# Mutations in an antibody Fv modelled against the chaperone NapD

Target, NapD from Gammaproteobacteria: MNICGILVHAKPTSFDAVRERLLSVDGIEIHGMSDEGRVVITLEEDDEDAMSDALHKVQTLEGVISASMIYHHNEDEV

Starting Fv, numbered sequentially along its heavy (H:) and light (L:) chains: VH: QVQLQESGPGLVKPSQTLSLTCSFSGFSSSIGIGSAGWIRQPSGKGLEWLAHISRRGNTYYNPSLKSRLTISKDTSKNQVSLKITSVTAADTAVYFCARIDPKTGVFSSWGQGTLVTVSS VL: DIQMTQSTSSLSASVGDRVTITCRASQSVNALLNWYQQKPGKAVKLLIYWTFALQSGVPSRFSGSGSGTDYTLTISSLQQEDFATYFCQQSYSSPPTFGQGTKLEIK

The predicted pose of the binder on its target:
């Protein structure tokens, strides 16, 4: 089990739509959204390949300007 | 909902071992204690992370104190313990335990703290 | 180790004021910056994690911002119960480290 924190940047005018699209991705939890268009999420996946695929899916969602991993850990560390 | 309570000796003499226990309560029957750590605060000073123990029992220590610290977990008692060997007056502090969120790794819930004084 | 600096050790304000507390890291902490509140004799309370995520049960007058090395905690309209000491903490690199605190006092 792998968990990563992801910083998503989206246009503020698209936040409701981006929230819905993010929540459609399995393993995602939204932790906060800022007025400046940033969203912090966690993504939980079984292995590194699934994590990479899910990150790419987030990066390509409509309304998402960018998404980058800000931390990564596995179940042994927490 | 989750509650943490520190228990410690109050007063410890120099060169002795300080033993601390953190008791967890107030969770649903299926949750358990998970990951937890210890942070201390000397009087009038900032917060210093000491150690944490993961859900699986892996231990992590502040390098500046590592040789003196031992963290352990007793899941049957819902307790996390810290030992600090060879204490000096510099170890006088309020000691906090904290729950560590399993997804984010943050110190999400803290106990109220227990004062430990190292004095002759 | 990453050094966390809160350049203001004490700040005086009145109820209703907008208050900003700053925190600087010795290197980028990549948004992994948390804010805690401490009142005398009380447990430390997590307010904000990962720059701007609001912890459950924390009032919406608290907000966070920043990136890289520079971060801020803002209280939009100060309340009586907000007089406390505020600490930043980075969770980017082990060991996790805290700022020395900013004490918010009644003017």
């Amino acid at each position: 089990m792998n968990i990563c924190g992801i910083l998503v940047h989206a246009k503020p005018t698209s936040f409701d739509a981006v929230r819905e699209r993010l929540l459609s991705v399995d393993g995602i939890e939204i932790h906060g959204m800022s007025d400046e268009g940033r969203v912090v999420i966690t993504l939980e996946e079984d292995d590194e390949d699934a994590m990479s695929d899910a990150l790419h899916k987030v990066q390509t969602l409509e309304g998402v300007i960018s998404a980058s991993m800000i931390y990564h850990h596995n179940e042994d560390e927490v | 909902q989750v509650q943490l309570q520190e228990s410690g000796p109050g007063l410890v003499k120099p060169s002795q071992t300080l033993s601390l226990t953190c008791s967890f309560s107030g969770f649903s029957s299926s949750i358990g204690i998970g990951s937890a750590g210890w942070i201390r605060q000397p009087s009038g000073k900032g917060l210093e992370w000491l150690a944490h123990i993961s859900r699986r029992g892996n231990t992590y220590y502040n390098p500046s104190l590592k040789s003196r610290l031992t963290i352990s977990k007793d899941t049957s008692k819902n307790q996390v313990s810290l030992k600090i060997t060879s204490v000096t007056a510099a170890d006088t502090a309020v000691y906090f335990c904290a729950r560590i969120d399993p997804k984010t790794g943050v110190f999400s819930s803290w106990g109220q703290g227990t004062l430990v004084t190292v004095s002759s | 180790d990453i050094q966390m600096t809160q350049s203001t050790s004490s700040l005086s304000a009145s109820v209703g004021d907008r208050v900003t507390i700053t925190c600087r890291a010795s290197q980028s902490v990549n948004a992994l910056l948390n804010w805690y509140q401490q009142k005398p004799g009380k447990a430390v309370k997590l307010l904000i994690y990962w720059t701007f995520a609001l912890q459950s049960g924390v009032p919406s007058r608290f907000s966070g911002s920043g990136s890289g090395t520079d971060y801020t905690l803002t209280i939009s309209s100060l309340q009586q119960e907000d007089f406390a000491t505020y600490f930043c903490q980075q969770s980017y690199s082990s060991p996790p480290t805290f700022g020395q605190g900013t004490k918010l006092e009644i003017k």

All structures and binding outcomes here are computed predictions, with no experimental support.

## CDR-H3 and CDR-L1

The first mutant, H:proline 102 to glutamate in CDR-H3, is predicted to engage NapD about as strongly as the starting Fv. Its backbone still hydrogen bonds to target His73 (target residues carry no prefix), and new packing against Val78 brings no evident benefit. The starting Fv remains the parent sequence, the best design so far and the basis of the next mutant.

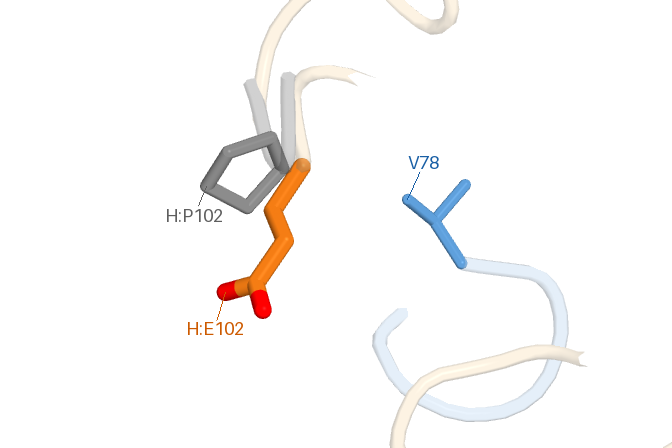
H:proline 102 to glutamate near Val78, with the old side chain gray, the new one orange and the target blue. These views use one predicted model apiece and draw its polar contacts as dashes; the description keeps to bonds found in a majority of the models.

For L:leucine 32 to threonine in CDR-L1, the prediction is better, and this mutant becomes the parent sequence. Leucine packs against Ile70 and Tyr71, whereas threonine keeps only Ile70. The H:Pro102 backbone now bonds to Tyr71 and L:Ala31 meets Leu7, although CDR-H2 loses a salt bridge to Glu75 and a hydrogen bond to Asp76. The smaller residue may let the Fv settle differently against the target's strands.

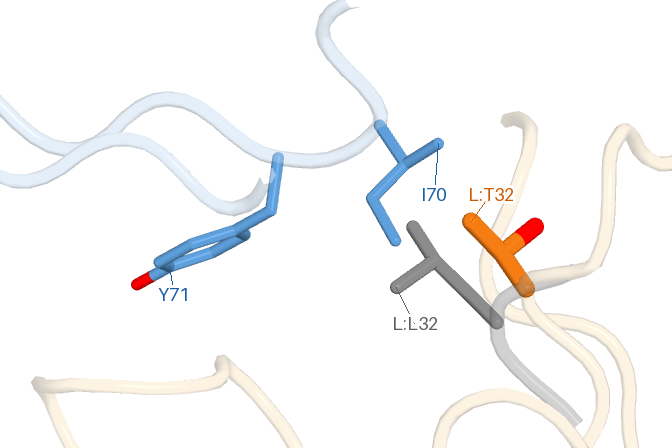
L:leucine 32 to threonine beside Ile70 and Tyr71.

## The heavy-chain loops and the CDR-L2 region

Combining H:tyrosine 60 to asparagine with L:tyrosine 49 to arginine gives a far worse prediction. In the parent sequence, H:Tyr60 of CDR-H2 only grazes Val78, while the framework residue L:Tyr49 both packs against and hydrogen bonds to His31. The mutant cannot be placed reliably on NapD. Losing the His31 pairing is a plausible cause, but the two mutations are not separated.

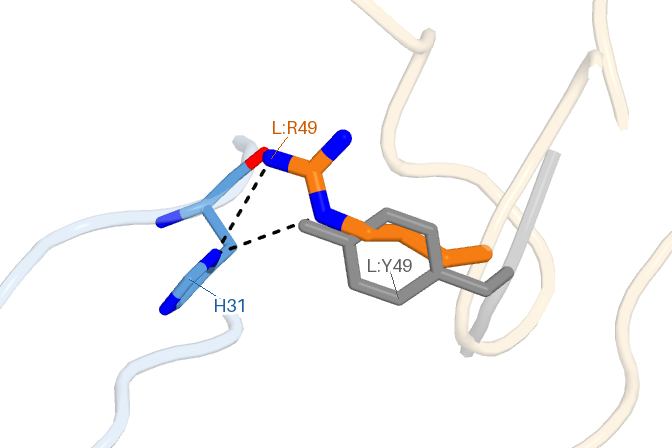
L:tyrosine 49 to arginine beside His31.

The mutant pairing H:threonine 104 to isoleucine with L:serine 94 to aspartate shows improved predicted binding, and both mutations are carried forward. Either residue at H:104 only brushes His31 and Tyr71, and L:94 in CDR-L3 makes no lasting contact before or after. The gains appear in CDR-H2, where H:Arg55 bonds to the Val78 backbone and H:Arg56 packs against that residue. The effect seems indirect and cannot be assigned to either mutation.

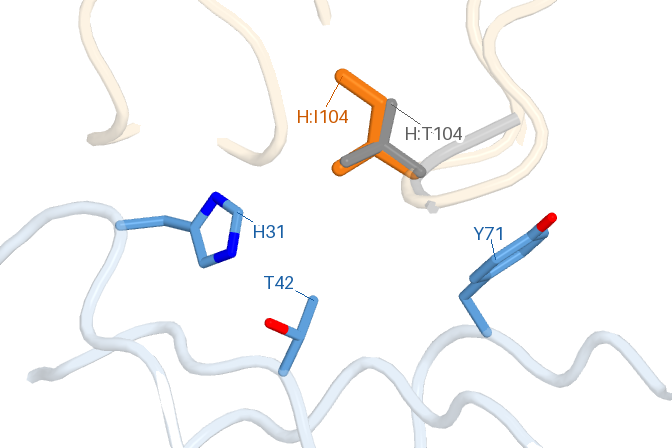
H:threonine 104 to isoleucine with His31, Thr42 and Tyr71.

Following H:arginine 55 to tyrosine and H:lysine 103 to phenylalanine, the complex shows impaired modelled binding. Tyrosine packs against Asp76 and Glu77 in place of arginine's hydrogen bonds to the Glu75 and Val78 backbone. Phenylalanine trades a salt bridge with Glu29 for packing against Met1 and Ile3. Aromatic rings may be poor substitutes for positive charge near these acidic residues, though either mutation could be responsible.

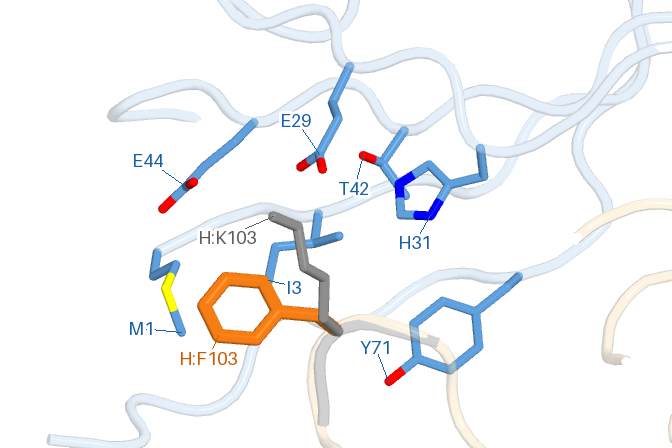
H:lysine 103 to phenylalanine among target residues including Met1, Ile3, Glu29 and Glu44.

With L:tryptophan 50 to isoleucine and L:alanine 53 to serine, both in CDR-L2, predicted binding weakens. Tryptophan spans Gly5, Val40, Thr42, Ile70 and Tyr71, whereas isoleucine reaches only Val40 and Ile70. Serine preserves alanine's contact with His31. Loss of the broad ring across the strands is the likelier cause, although it is not tested alone.

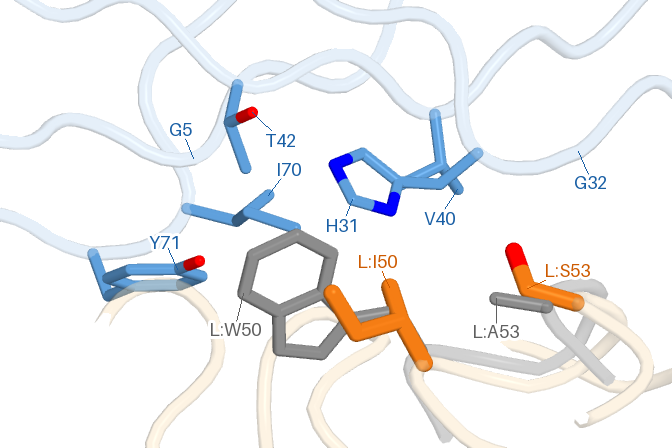
L:tryptophan 50 to isoleucine and L:alanine 53 to serine, with target residues including Gly5, His31, Val40 and Ile70.

## Around Ile70, Tyr71 and His73

The H:serine 108 to alanine mutant is expected to bind about as strongly as the parent sequence, which is retained. Neither residue at this CDR-H3 position makes steady contact with NapD.

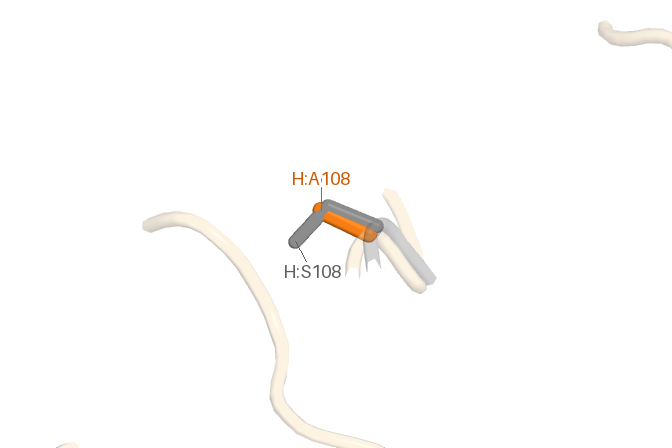
H:serine 108 to alanine, with no target residue close enough to draw.

For H:isoleucine 104 to valine, the computed result is equivalent, so isoleucine stays. Valine keeps the faint contacts with His31 and Tyr71 and also skims Thr42. Both side chains branch at the beta carbon, which may make them interchangeable here.

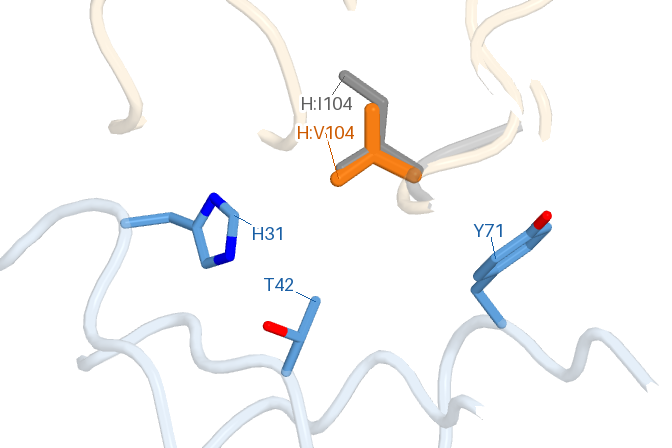
H:isoleucine 104 to valine with His31, Thr42 and Tyr71.

The reversion of L:threonine 32 to leucine is neutral in the prediction, and threonine stays. Both residues pack against Ile70, and leucine does not recover its earlier packing against Tyr71. Threonine's advantage therefore seems to depend on the surrounding sequence.

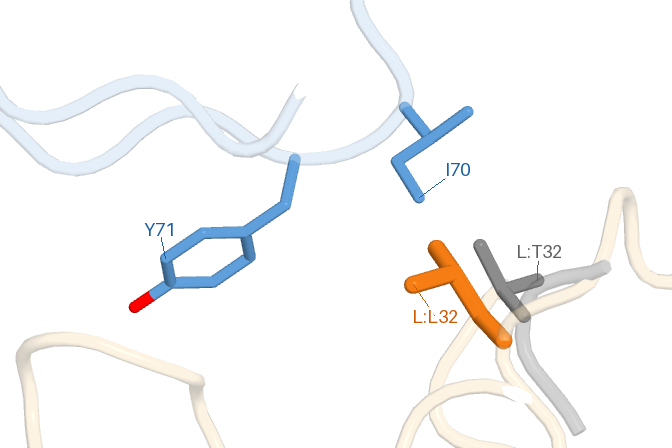
L:threonine 32 to leucine beside Ile70 and Tyr71.

The H:proline 102 to tyrosine mutant shows essentially unchanged predicted binding and is not kept. It preserves the backbone bond to Tyr71 and the packing against His73, and also reaches Ile3. Lost hydrogen bonds from H:Arg55 and H:Arg56 to the target's C-terminal tail may offset that gain.

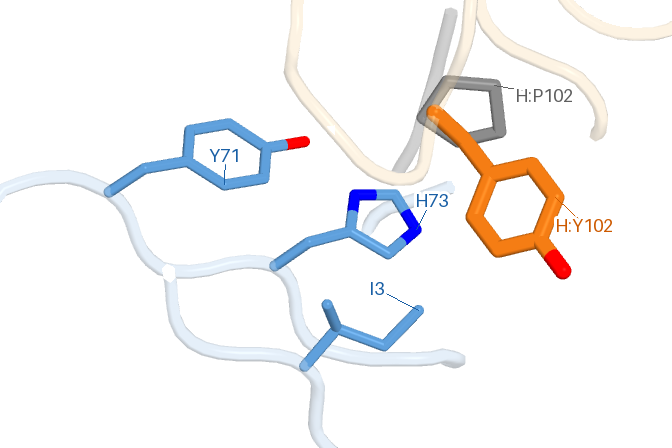
H:proline 102 to tyrosine with Ile3, Tyr71 and His73.

Following H:glycine 105 to tryptophan, modelled binding is severely impaired. Glycine lies just within reach of Tyr71, while tryptophan packs against Val78 instead, and H:Pro102 loses its hold on both Tyr71 and His73. The large ring probably displaces CDR-H3 from this strand.

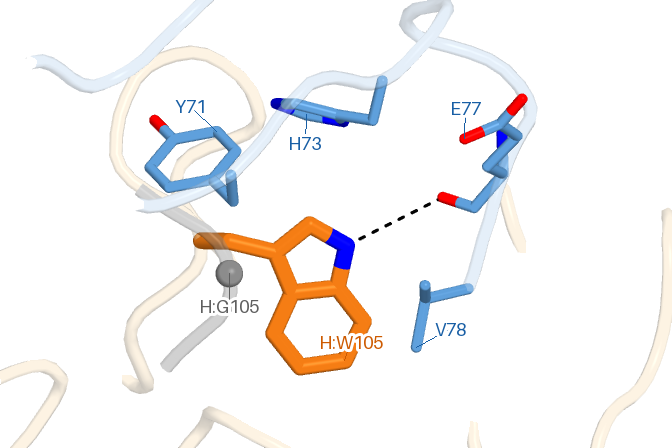
H:glycine 105 to tryptophan with Tyr71, His73, Glu77 and Val78.

With H:proline 102 to leucine and H:glycine 105 to serine, computed binding weakens. Leucine keeps proline's contacts, serine presses more closely on Tyr71 than glycine does, and L:Ala31 leaves Leu7. Since H:102 tolerates other replacements, serine is the more likely cause, but this pair cannot establish that.

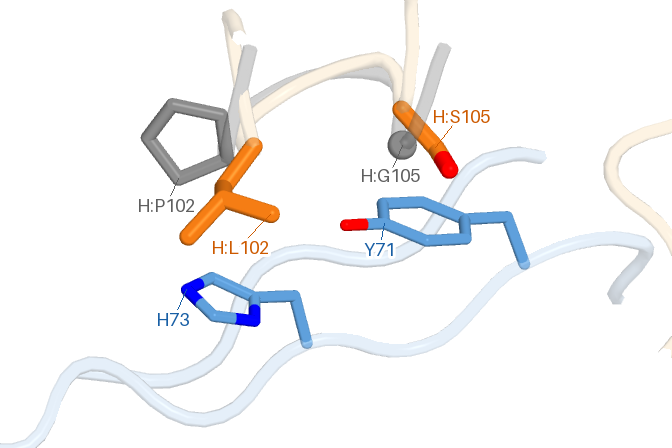
H:proline 102 to leucine and H:glycine 105 to serine, with Tyr71 and His73.

The H:isoleucine 104 to leucine mutant is predicted to engage NapD far less strongly than the parent sequence. Leucine's own contacts are as faint as valine's and do not explain the drop. Elsewhere, H:Pro102 loses its packing against His73, and CDR-H2 loses hydrogen bonds to Glu75 and Asp76. Threonine, isoleucine and valine are all beta-branched and leucine is not, so that branching may help shape the loop.

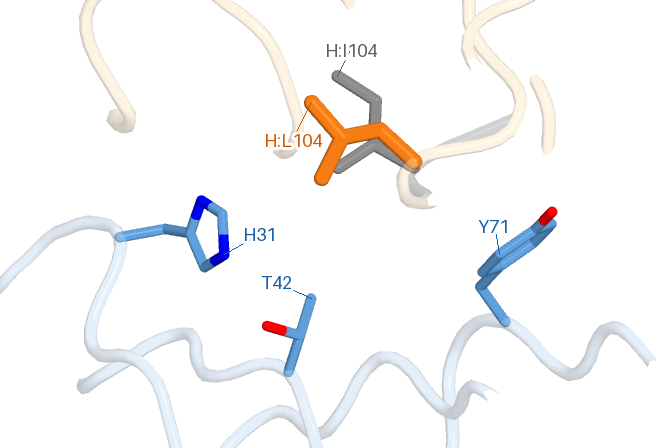
H:isoleucine 104 to leucine with His31, Thr42 and Tyr71.

For H:proline 102 to alanine, the prediction is equivalent to the parent sequence, which again stands. Alanine retains the backbone bond to Tyr71 and the packing against His73, and adds Val78. The proline ring appears dispensable for these contacts.

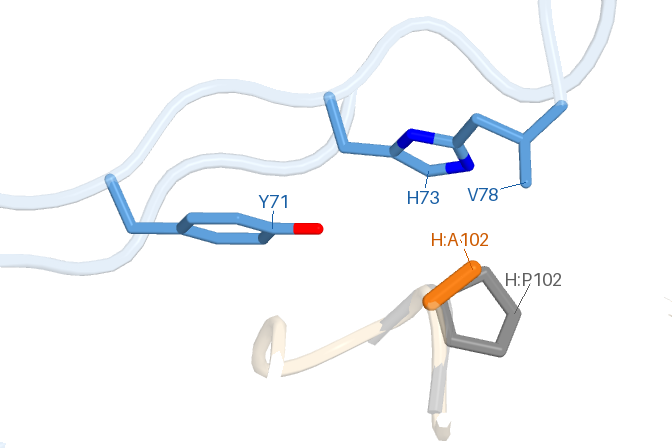
H:proline 102 to alanine with Tyr71, His73 and Val78.

The computed outcome of H:glycine 105 to aspartate is, in a word, worse. Aspartate packs against Tyr71, but the CDR-H2 arginines lose contacts with Glu75, Asp76 and Val78. Every mutant with a side chain at H:105 fares worse, suggesting that the loop needs glycine's small size or backbone freedom.

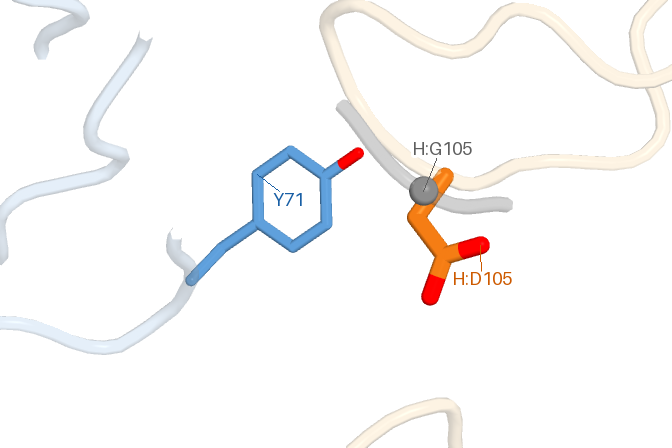
H:glycine 105 to aspartate beside Tyr71.

## CDR-H3 and the light-chain framework

The mutant combining H:aspartate 101 to leucine with L:tyrosine 49 to tryptophan shows greatly reduced predicted binding. No dependable arrangement of the complex emerges, so its contacts are unknown. In the parent sequence, H:Asp101 scarcely reaches Tyr71, while L:Tyr49 hydrogen bonds to His31. Both mutants lacking L:Tyr49 fare similarly, which implicates it, but each carries a second mutation.

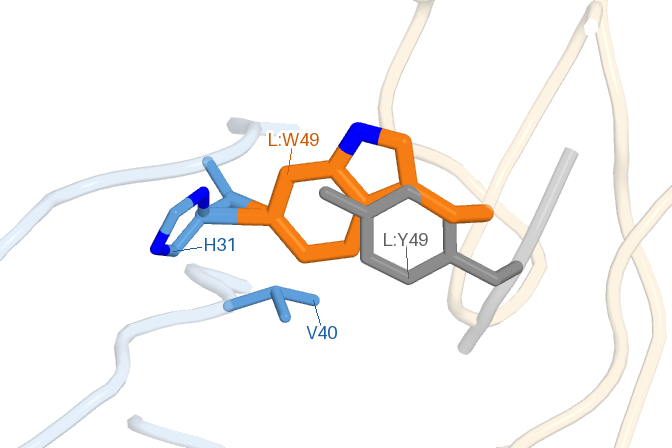
L:tyrosine 49 to tryptophan with His31 and Val40.

Following H:proline 102 to glutamate, now made in the current parent sequence, predicted binding improves, and the mutation is kept. Glutamate preserves the backbone bond to Tyr71 and the packing against His73, with no new salt bridge. H:Lys103 gains packing against Ile3, and L:Phe52 against Leu7 and Val39, while CDR-H2 loses hydrogen bonds to the tail. Similar shifts occur in mutants that do not improve, so the contacts leave the gain unexplained. The same mutation is neutral in the starting Fv, suggesting that its value depends on the intervening mutations.

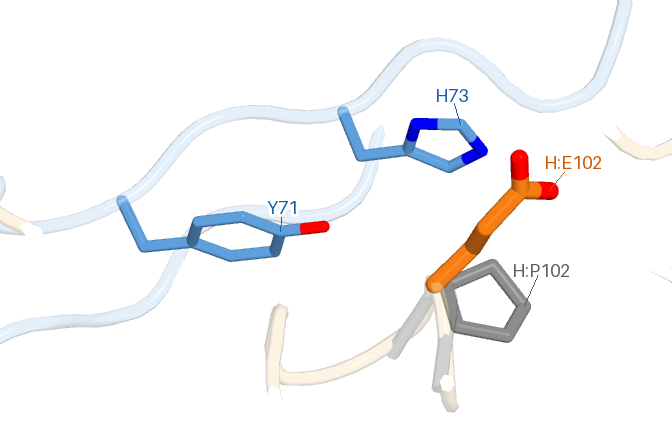
H:proline 102 to glutamate with Tyr71 and His73.

## The whole interface

The best design carries H:proline 102 to glutamate, H:threonine 104 to isoleucine, L:leucine 32 to threonine and L:serine 94 to aspartate. Its predicted binding is far better than that of the starting Fv, and its interface is modelled with confidence.

Its sequence is: VH: QVQLQESGPGLVKPSQTLSLTCSFSGFSSSIGIGSAGWIRQPSGKGLEWLAHISRRGNTYYNPSLKSRLTISKDTSKNQVSLKITSVTAADTAVYFCARIDEKIGVFSSWGQGTLVTVSS VL: DIQMTQSTSSLSASVGDRVTITCRASQSVNATLNWYQQKPGKAVKLLIYWTFALQSGVPSRFSGSGSGTDYTLTISSLQQEDFATYFCQQSYSDPPTFGQGTKLEIK

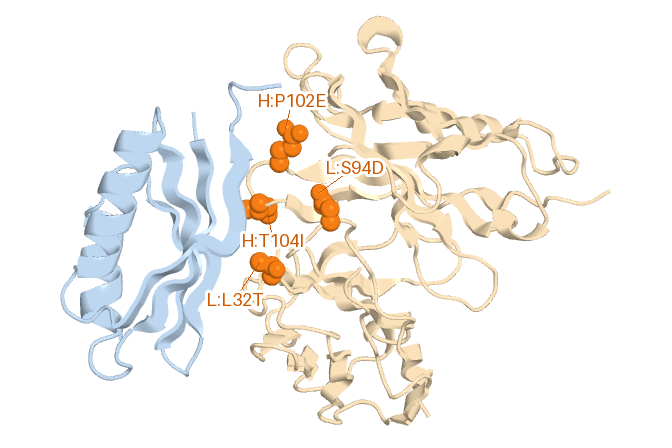
The final complex, with NapD pale blue, the Fv pale orange and the side chains that differ from the start as orange spheres.

The predictions favor light-chain aromatics laid across NapD's strands: L:Trp50 over Gly5, Val40, Thr42, Ile70 and Tyr71, L:Tyr49 against His31, and L:Phe52, never mutated here, over Leu7, Gly32 to Ser34 and Arg38 to Val40. Small residues complete this surface, with L:Thr32 on Ile70, L:Ala53 on His31 and the L:Gly66 backbone bonded to Arg38.

In CDR-H3, they favor a backbone bond from H:102 to Tyr71, which several side chains permit and for which glutamate does best alongside the other retained mutations. They also favor isoleucine or valine at H:104 and glycine at H:105. H:Lys103 rests on Ile3 and H:Arg56 on Val78, and basic residues appear to suit the acidic surroundings.

The clearest things to avoid are leucine at H:104 and a side chain at H:105. Paired mutations also argue, less directly, against replacing L:Tyr49, shrinking L:Trp50, or exchanging H:Arg55 and H:Lys103 for aromatics.